# Changing a minibinder against a YCII-related protein

The target is a YCII-related domain-containing protein from the fungal group leotiomyceta, and its sequence here may cover just one domain. The binding site is a largely hydrophobic face of beta strands, bordered by loops. The binder is a helical minibinder of 75 residues.

Target sequence: MANKVQNEWLIIVPDAEGKLEERMRVRAAHIDNVKKHVDSGFFQMGGAMLRAQPQEQELDISGSIVVARAATAEEVLAVLKEDIYAHTGVWDLKNVQIYPVRALVLSFRIYKHTADESVHM

Starting binder: SQDKEIIWALTNLLLSRLEFVLKKSEYKEARRRLLKFVDKMQKEAEKGGVSLESRLQSIFGSAERIYEEVVRDSN

Predicted complex (target, then binder):
């Protein structure tokens, strides 16, 4: 795993329609998986995708947004597919968007929202 | 409309990251600059059909530049 050629990816995963309650029910298990990937350096940052301009305390969640380091987009997709949000149908994986990005100095290993229970990733 | 959600999701994510890594005074200025950049970028994109991908790259680039500038200016 270490020393592989790594690229940076912005991933937008929309939630399936009507899945907010299910998202909340399984959130703890999702966060446990996210912490594993943050610890390995696979996930660099992430959080809930919200429908409003940047404001605190937004609860109108439309999906997830993640920045990841991986050699290929296929590796990113494989990780997404193993998440409880994928297994339970919270994520609409048919409509994932993955963009190559350069997150340079802001590619910090600190995951802002792992300690904040009001915002998902 | 979906593009707007994505732009603001990324902007919120980057603001959260900047808040973690900057001093309070630096973050206040970085937040101001990034929000101004995103607002201007979005208004200009309405005129000229700039792709979502190009706008996302611009936001990452602006956030990096702003980080470097506010750290430099505060030292």
């Amino acid at each position: 795993m270490a020393n592989k050629v790594q690229n940076e990816w912005l991933i937008i995963v929309p939630d399936a329609e009507g899945k907010l309650e299910e998202r909340m029910r399984v959130r703890a298990a999702h966060i446990d998986n996210v912490k594993k990937h943050v610890d390995s350096g696979f996930f660099q940052m992430g959080g809930a995708m919200l429908r409003a301009q940047p404001q605190e305390q937004e609860l109108d969640i439309s999906g997830s947004i993640v920045v990841a380091r991986a050699a290929t987009a296929e590796e990113v997709l494989a990780v997404l597919k193993e998440d409880i949000y994928a297994h339970t149908g919270v994520w609409d994986l048919k409509n994932v968007q993955i963009y190559p990005v350069r997150a340079l100095v802001l590619s910090f290993r600190i995951y802002k929202h792992t300690a904040d229970e009001s915002v998902h990733m | 409309s979906q593009d707007k959600e994505i732009i603001w999701a990324l902007t919120n994510l980057l603001l959260s990251r900047l808040e973690f890594v900057l001093k309070k005074s630096e973050y206040k200025e970085a937040r101001r600059r990034l929000l101004k950049f995103v607002d201007k970028m979005q208004k200009e994109a309405e005129k000229g059909g700039v792709s979502l991908e190009s706008r996302l790259q611009s936001i990452f680039g602006s956030a990096e530049r702003i980080y470097e500038e506010v750290v430099r200016d505060s030292n």

At the start, the binder's first helix lies across target Leu10, Ile12, Met45, Met49 and Ile65. Its third helix follows the target from Tyr99 to Leu106. All structures and binding effects described here are computed, and none has been measured. Each variant is built on the running best and compared with it.

## Proline in place of Phe60

What does proline do in the third helix? Predicted affinity decreases sharply. Phe60 rests against target Leu10, Val67, Val101 and Ala103, whereas proline reaches only Leu104. The first helix also loses contacts, including the salt bridge from binder Glu5 to target Arg51. Proline probably both vacates a hydrophobic patch and strains the helix, since it lacks a backbone NH for hydrogen bonding.

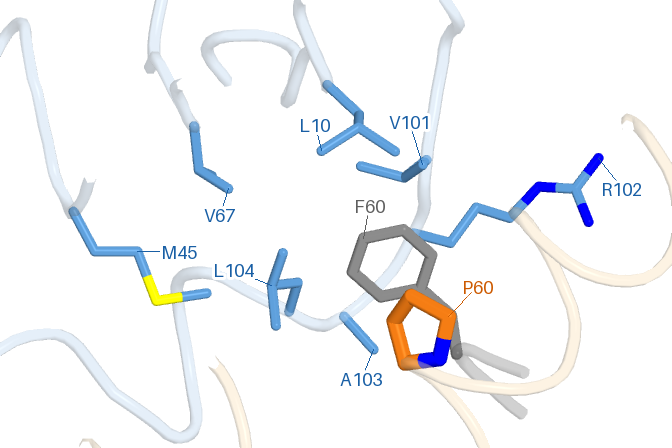
Proline in place of Phe60 near target Leu10, Val67 and Val101, with the old side chain gray, the new one orange and target residues blue. Throughout, dashed lines are the polar contacts of just the one model drawn; the text goes by what most predictions agree on, which may be fewer bonds.

## Leucine in place of Ala9

How does a larger side chain fare here in the first helix? The variant is predicted to bind much worse. Leucine keeps alanine's contact with target Met49 and adds Ile65, but binder Leu10 loses Ile65 and the Glu5 salt bridge breaks. The extra bulk may push the helix out of its seat.

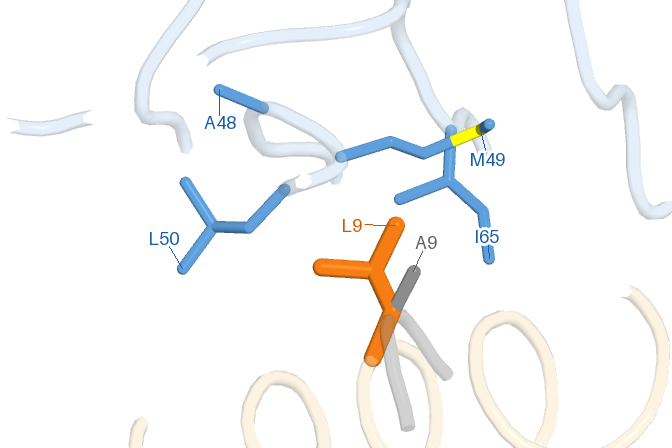
Leucine in place of Ala9, beside target Met49 and Ile65.

## Asparagine in place of Gln57

Does shortening this third-helix amide matter? Predicted affinity increases. Both residues touch target Val101, but the hydrogen bond moves from the backbone of Pro100 to that of Arg102. Binder Glu53 also gains contact with Pro100. The shorter amide may fit this stretch of backbone more comfortably. Asn57 is carried forward in the new running best.

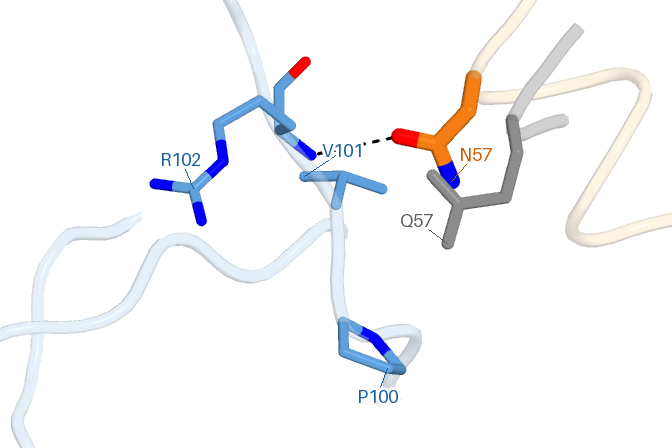
Asparagine in place of Gln57, beside target Pro100, Val101 and Arg102.

## Glutamine in place of Trp8, lysine in place of Val21, isoleucine in place of Leu56 and lysine in place of Glu68

What follows from these changes in the first and third helices? The variant is predicted to bind better. Where valine had no steady contact, Lys21 lies against target Leu106 and hydrogen-bonds to the Val105 backbone. Ile56 keeps leucine's partners, target Leu10 and Tyr99. Gln8 gives up tryptophan's contacts, and position 68 stays clear of the target.

Binder Arg17 gains target Leu106, while Asn57 loses its hydrogen bond. Closer engagement of the loop may help, but no single change can be credited. All four join the running best.

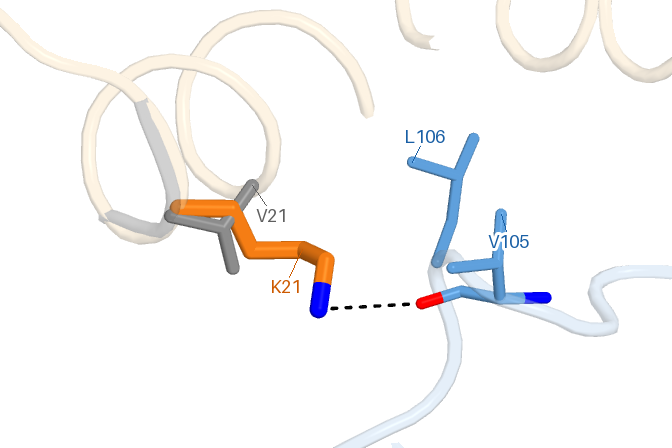
Lysine in place of Val21 near target Val105 and Leu106, with the old binder laid onto the new pose.

## Tyrosine in place of Leu14

What is the effect of an aromatic ring at this first-helix position? The change is predicted to be very harmful. Tyrosine keeps leucine's contact with target Met45 and adds Leu106, but binder Lys21 and Tyr67 both lose their hold on target Val105. The ring may crowd the loop.

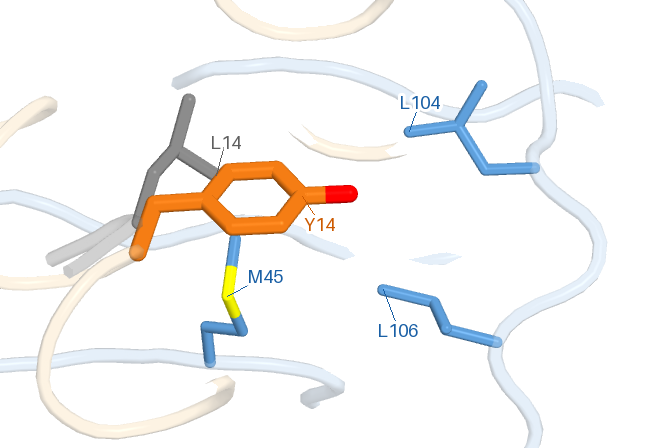
Tyrosine in place of Leu14, near target Met45, Leu104 and Leu106.

## Valine in place of Ile6, histidine in place of Glu53, aspartate in place of Asn57 and tyrosine in place of Phe60

How does this set, mostly in the third helix, fare? Predicted affinity decreases. Val6 still touches target Ile12, His53 adds a hydrogen bond to the Pro100 backbone, and Asp57 only grazes the target. Tyr60 keeps Val101 and gains Leu104, but leaves target Leu10, Val67 and Ala103. Its hydroxyl may suit that nonpolar patch poorly, though the changes cannot be separated.

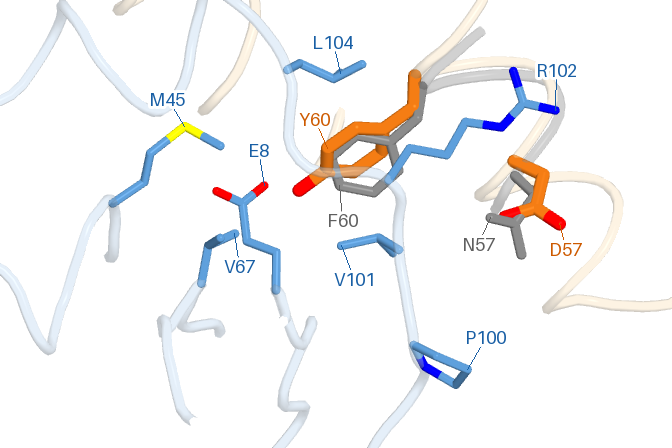
Tyrosine in place of Phe60 and aspartate in place of Asn57, near target Val67, Pro100, Val101 and Leu104.

## Methionine in place of Lys21

What happens without the charge at position 21? The change is predicted to be harmless, with no clear gain. Methionine gives up the hydrogen bond to target Val105 and the contact with Leu106, and just brushes Arg109. Those lysine contacts therefore seem dispensable. The running best keeps Lys21.

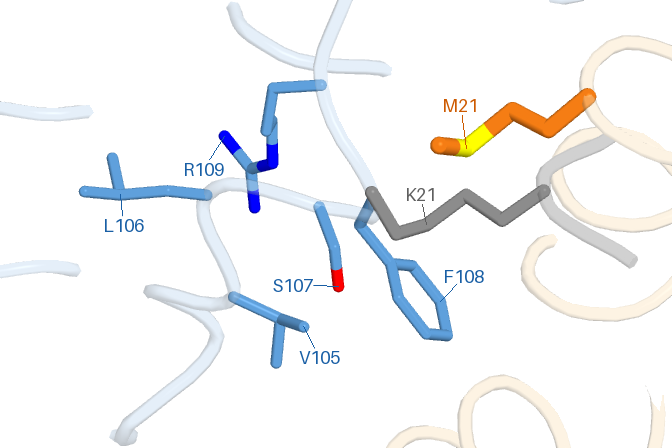
Methionine in place of Lys21, beside the target loop from Val105 to Arg109.

## Glutamate in place of Leu13

How does an acid fare midway along the first helix? This variant is predicted to bind worse. Leucine covers target Met45, Gly46 and Ile65, while glutamate touches only Gly46 and Gly47. The likely cost is lost hydrophobic packing, along with placing a charge against a nonpolar surface.

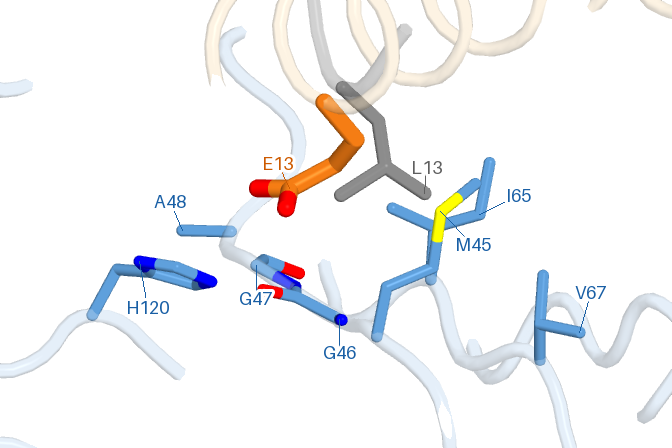
Glutamate in place of Leu13, near target Met45, Gly46, Gly47 and Ile65.

## Tyrosine in place of Ile6, methionine in place of Leu14, tyrosine in place of Asn57 and methionine in place of Phe60

What do these tyrosines and methionines do together? Predicted affinity decreases steeply. Tyr6 adds target Met49, and Tyr57 hydrogen-bonds to the Pro100 backbone. However, Met14 has only a faint hold on target Met45, and Met60 leaves Leu10, Val67 and Ala103. Gains at the edges apparently cannot offset looser central packing.

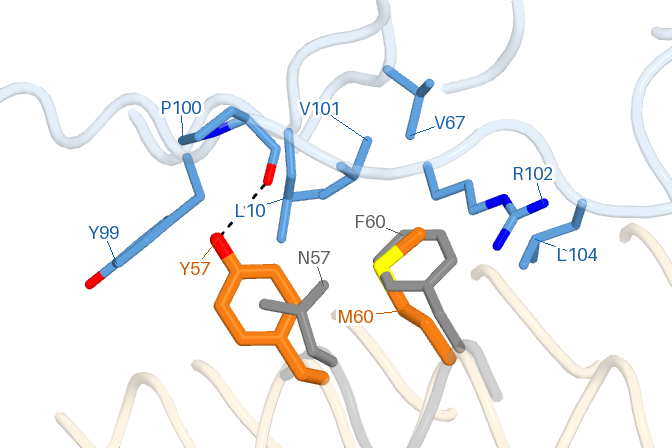
Methionine in place of Phe60 and tyrosine in place of Asn57, near target Leu10, Val67, Pro100 and Val101.

## Methionine in place of Ile56

Does the shape of this third-helix side chain matter? Methionine is predicted to be very harmful. It touches target Leu10 and Tyr99 just as isoleucine does, so its own contacts do not explain the result. Binder Phe60 loses target Leu10 and Lys21 loses its hydrogen bond, which suggests that the longer chain disturbs the surrounding fit.

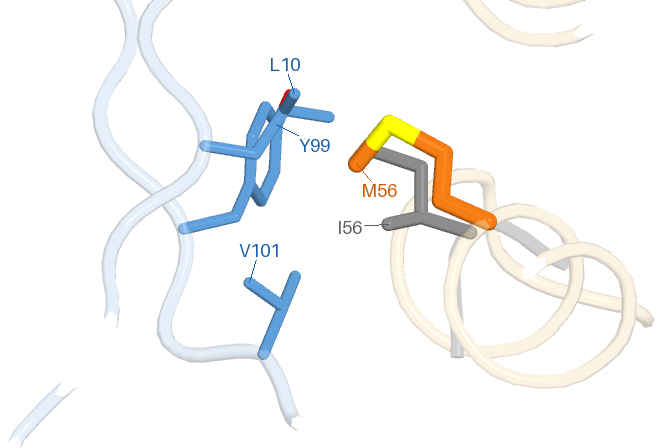
Methionine in place of Ile56, near target Leu10, Tyr99 and Val101.

## Valine in place of Ile56, isoleucine in place of Phe60, methionine in place of Ala63 and glutamate in place of Tyr67

What comes of reworking the third helix this way? The variant is predicted to bind far worse, and its pose shifts. Val56 loses target Tyr99, Ile60 keeps only Val101, and Met63 makes no steady contact. Glu67 gives up tyrosine's packing against Val105 and Leu106. The helix probably has too little hydrophobic contact left to stay seated.

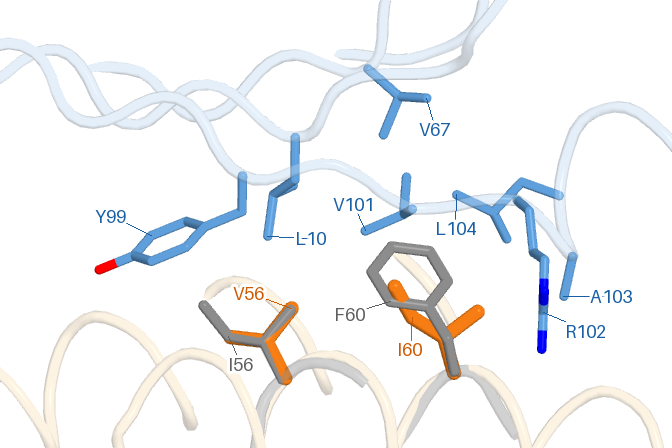
Isoleucine in place of Phe60 and valine in place of Ile56, near target Leu10, Val67, Tyr99 and Val101.

## Aspartate in place of Leu10

What does a short acid do at this first-helix position? Predicted affinity decreases greatly, and the binder cannot be placed reliably. Its leucine sits against the target's own Leu10 and Ile65. Aspartate would probably have to shed water there with no charged partner to compensate.

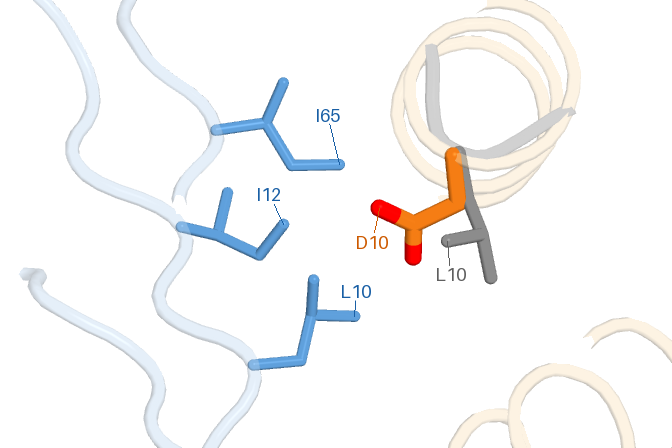
Aspartate in place of binder Leu10 near target Leu10, Ile12 and Ile65, with the variant laid onto the earlier pose.

## Histidine in place of Glu64

How does a ring compare with an acid late in the third helix? Predicted affinity is essentially unchanged. Both residues lie against target Leu104 and Val105, so the contact does not appear to need a negative charge. Glu64 stays.

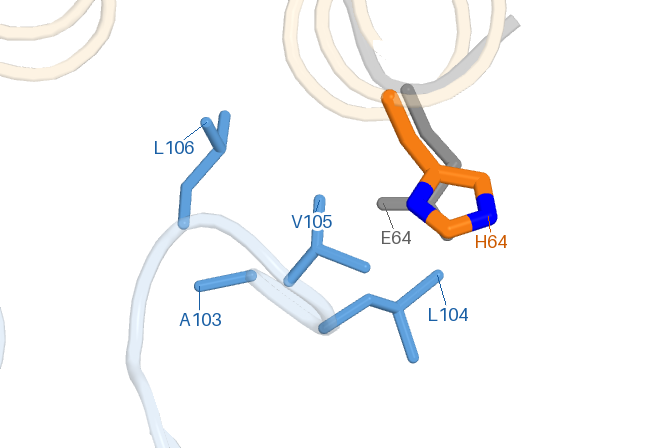
Histidine in place of Glu64, beside target Leu104 and Val105.

## Alanine in place of Ser16, alanine in place of Arg17, methionine in place of Phe20 and leucine in place of Lys21

What if the end of the first helix becomes less polar? The set is predicted to be harmless, but no better. Ala16, like serine, makes no steady contact, and Ala17 loses arginine's contacts with target Leu106 and Arg109. Met20 picks up Ile110 and His113, while Leu21 moves to Phe108. This edge seems to accept alternative packing. The running best stands.

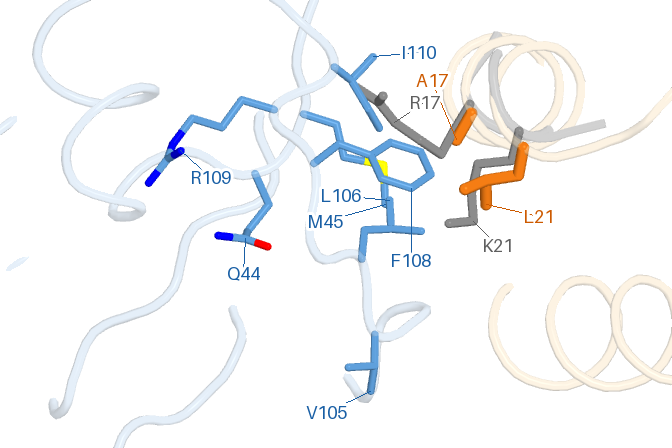
Alanine in place of Arg17 and leucine in place of Lys21, near target Leu106, Phe108, Arg109 and Ile110.

## Phenylalanine in place of Leu10, alanine in place of Glu53, aspartate in place of Asn57 and phenylalanine in place of Tyr67

How do these changes across both contacting helices fare? Together they are predicted to be very harmful. Phe10 keeps target Leu10 but loses Ile65, and binder Phe60 loses target Leu10. Ala53 and Asp57 make no steady contact, and Phe67 keeps only Leu106. A ring at position 10 may fit poorly, although the other losses could matter too.

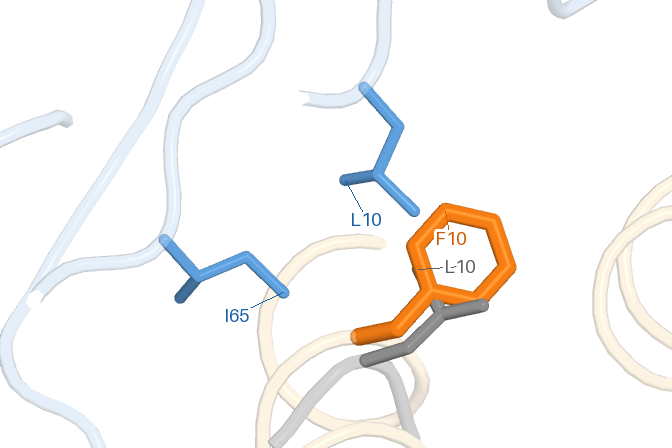
Phenylalanine in place of binder Leu10, beside target Leu10 and Ile65.

## Leucine in place of Ile6, aspartate in place of Asn12, lysine in place of Leu13 and phenylalanine in place of Leu52

What results from this mix of charged and nonpolar residues? The variant is predicted to bind much worse, with no dependable pose. In the running best, Ile6 meets target Ile12, Leu52 meets Tyr99, and Asn12 has no steady partner. Lys13 is a plausible cause, since it puts a charge where leucine covers target Met45 and Ile65, but it is not tested alone.

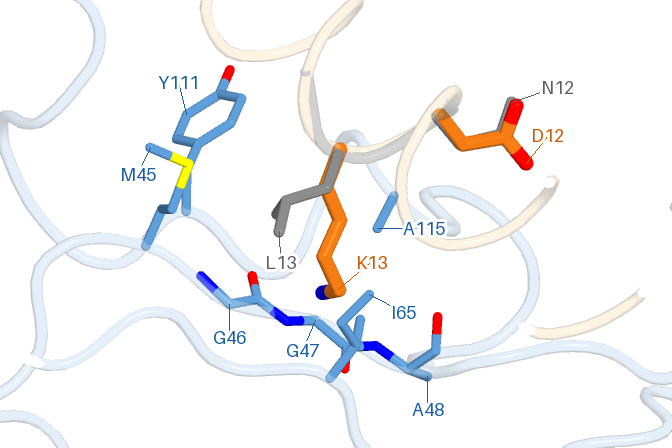
Lysine in place of Leu13 and aspartate in place of Asn12 near target Met45 and Ile65, with the variant laid onto the earlier pose.

## Glycine in place of Leu10, arginine in place of Leu13, glutamine in place of Leu14 and serine in place of Glu19

How does the first helix respond to this set? Predicted affinity decreases drastically, and the binder's placement becomes uncertain. Glu19 has no steady contact to lose, but the leucines together cover target Leu10, Met45 and Ile65. Replacing them likely removes the helix's main hydrophobic face.

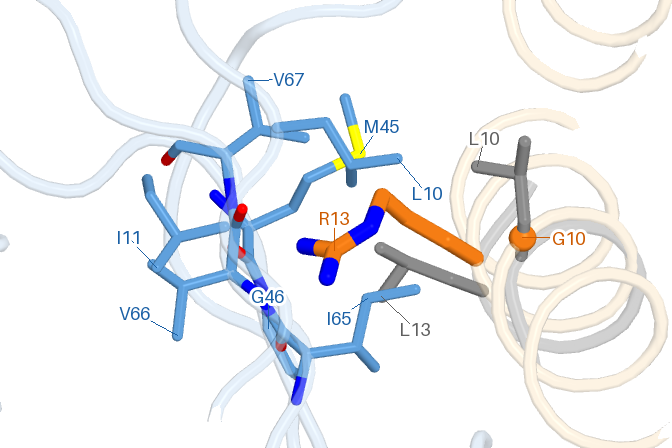
Arginine in place of Leu13 and glycine in place of binder Leu10 near target Leu10, Met45 and Ile65, with the variant laid onto the earlier pose.

## Alanine in place of Leu10, histidine in place of Asn12, valine in place of Phe60 and lysine in place of Tyr67

What do these changes in the first and third helices bring? The variant is predicted to bind far worse, and no reliable pose emerges. Binder Leu10 and Phe60 converge on target Leu10, so shrinking both probably leaves a gap. Lys67 also removes the ring that rests on target Val105 and Leu106.

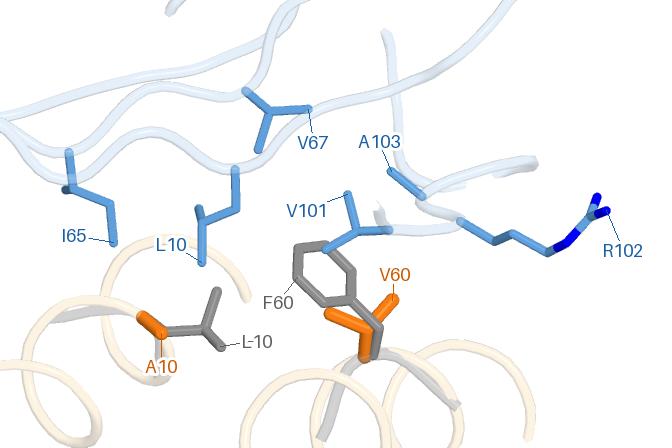
Valine in place of Phe60 and alanine in place of binder Leu10 near target Leu10, Ile65 and Val67, with the variant laid onto the earlier pose.

## Glycine in place of Ser62

Does removing this third-helix side chain matter? Predicted affinity holds about level. Neither residue makes steady contact with the target, which may explain the tolerance. Ser62 stays.

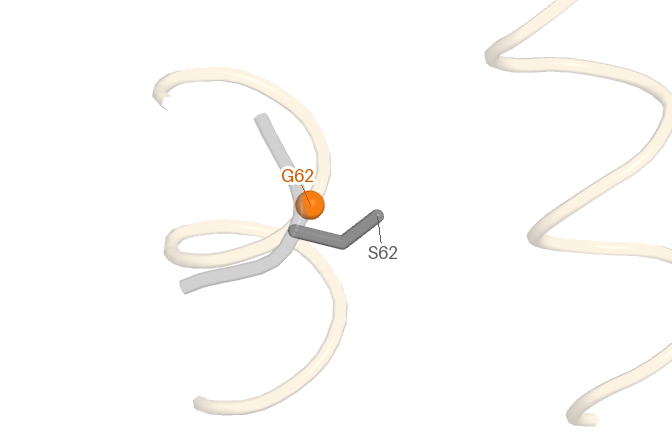
Glycine in place of Ser62, with no target residue close enough to be drawn.

## The final design

The best design overall carries Gln8, Lys21, Ile56, Asn57 and Lys68. It is predicted to bind much better than the starting binder, and its interface is modelled with confidence.

Final binder: SQDKEIIQALTNLLLSRLEFKLKKSEYKEARRRLLKFVDKMQKEAEKGGVSLESRINSIFGSAERIYKEVVRDSN

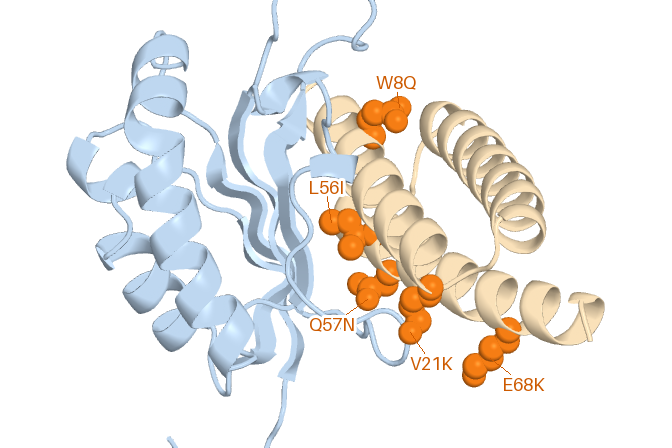
The final complex, with the target pale blue, the binder pale orange and side chains that differ from the start as orange spheres.

## What this target wants from a binder

The predictions favor a closely fitted hydrophobic center. On the first helix, that means leucines at binder positions 10, 13 and 14, covering target Leu10, Met45 and Ile65, with a small alanine at position 9. On the third helix, they favor phenylalanine at 60, against target Leu10, Val67, Val101 and Ala103, and a branched isoleucine or leucine at 56, beside Tyr99.

Nearer the edge, asparagine is preferred to glutamine at 57, though its hydrogen bond does not persist. Binder Ile6, Leu52 and Tyr67 add packing but are never changed alone. Positions 21, 62 and 64 tolerate the substitutions tried, as do 16, 17 and 20 within a group.

The predictions argue against charge at 10 or 13, extra bulk at 9 or 14, methionine at 56 and proline at 60. Every variant that replaces binder Leu10 or Phe60 is predicted to bind worse, and an added contact seems of little use when it displaces the packing around it.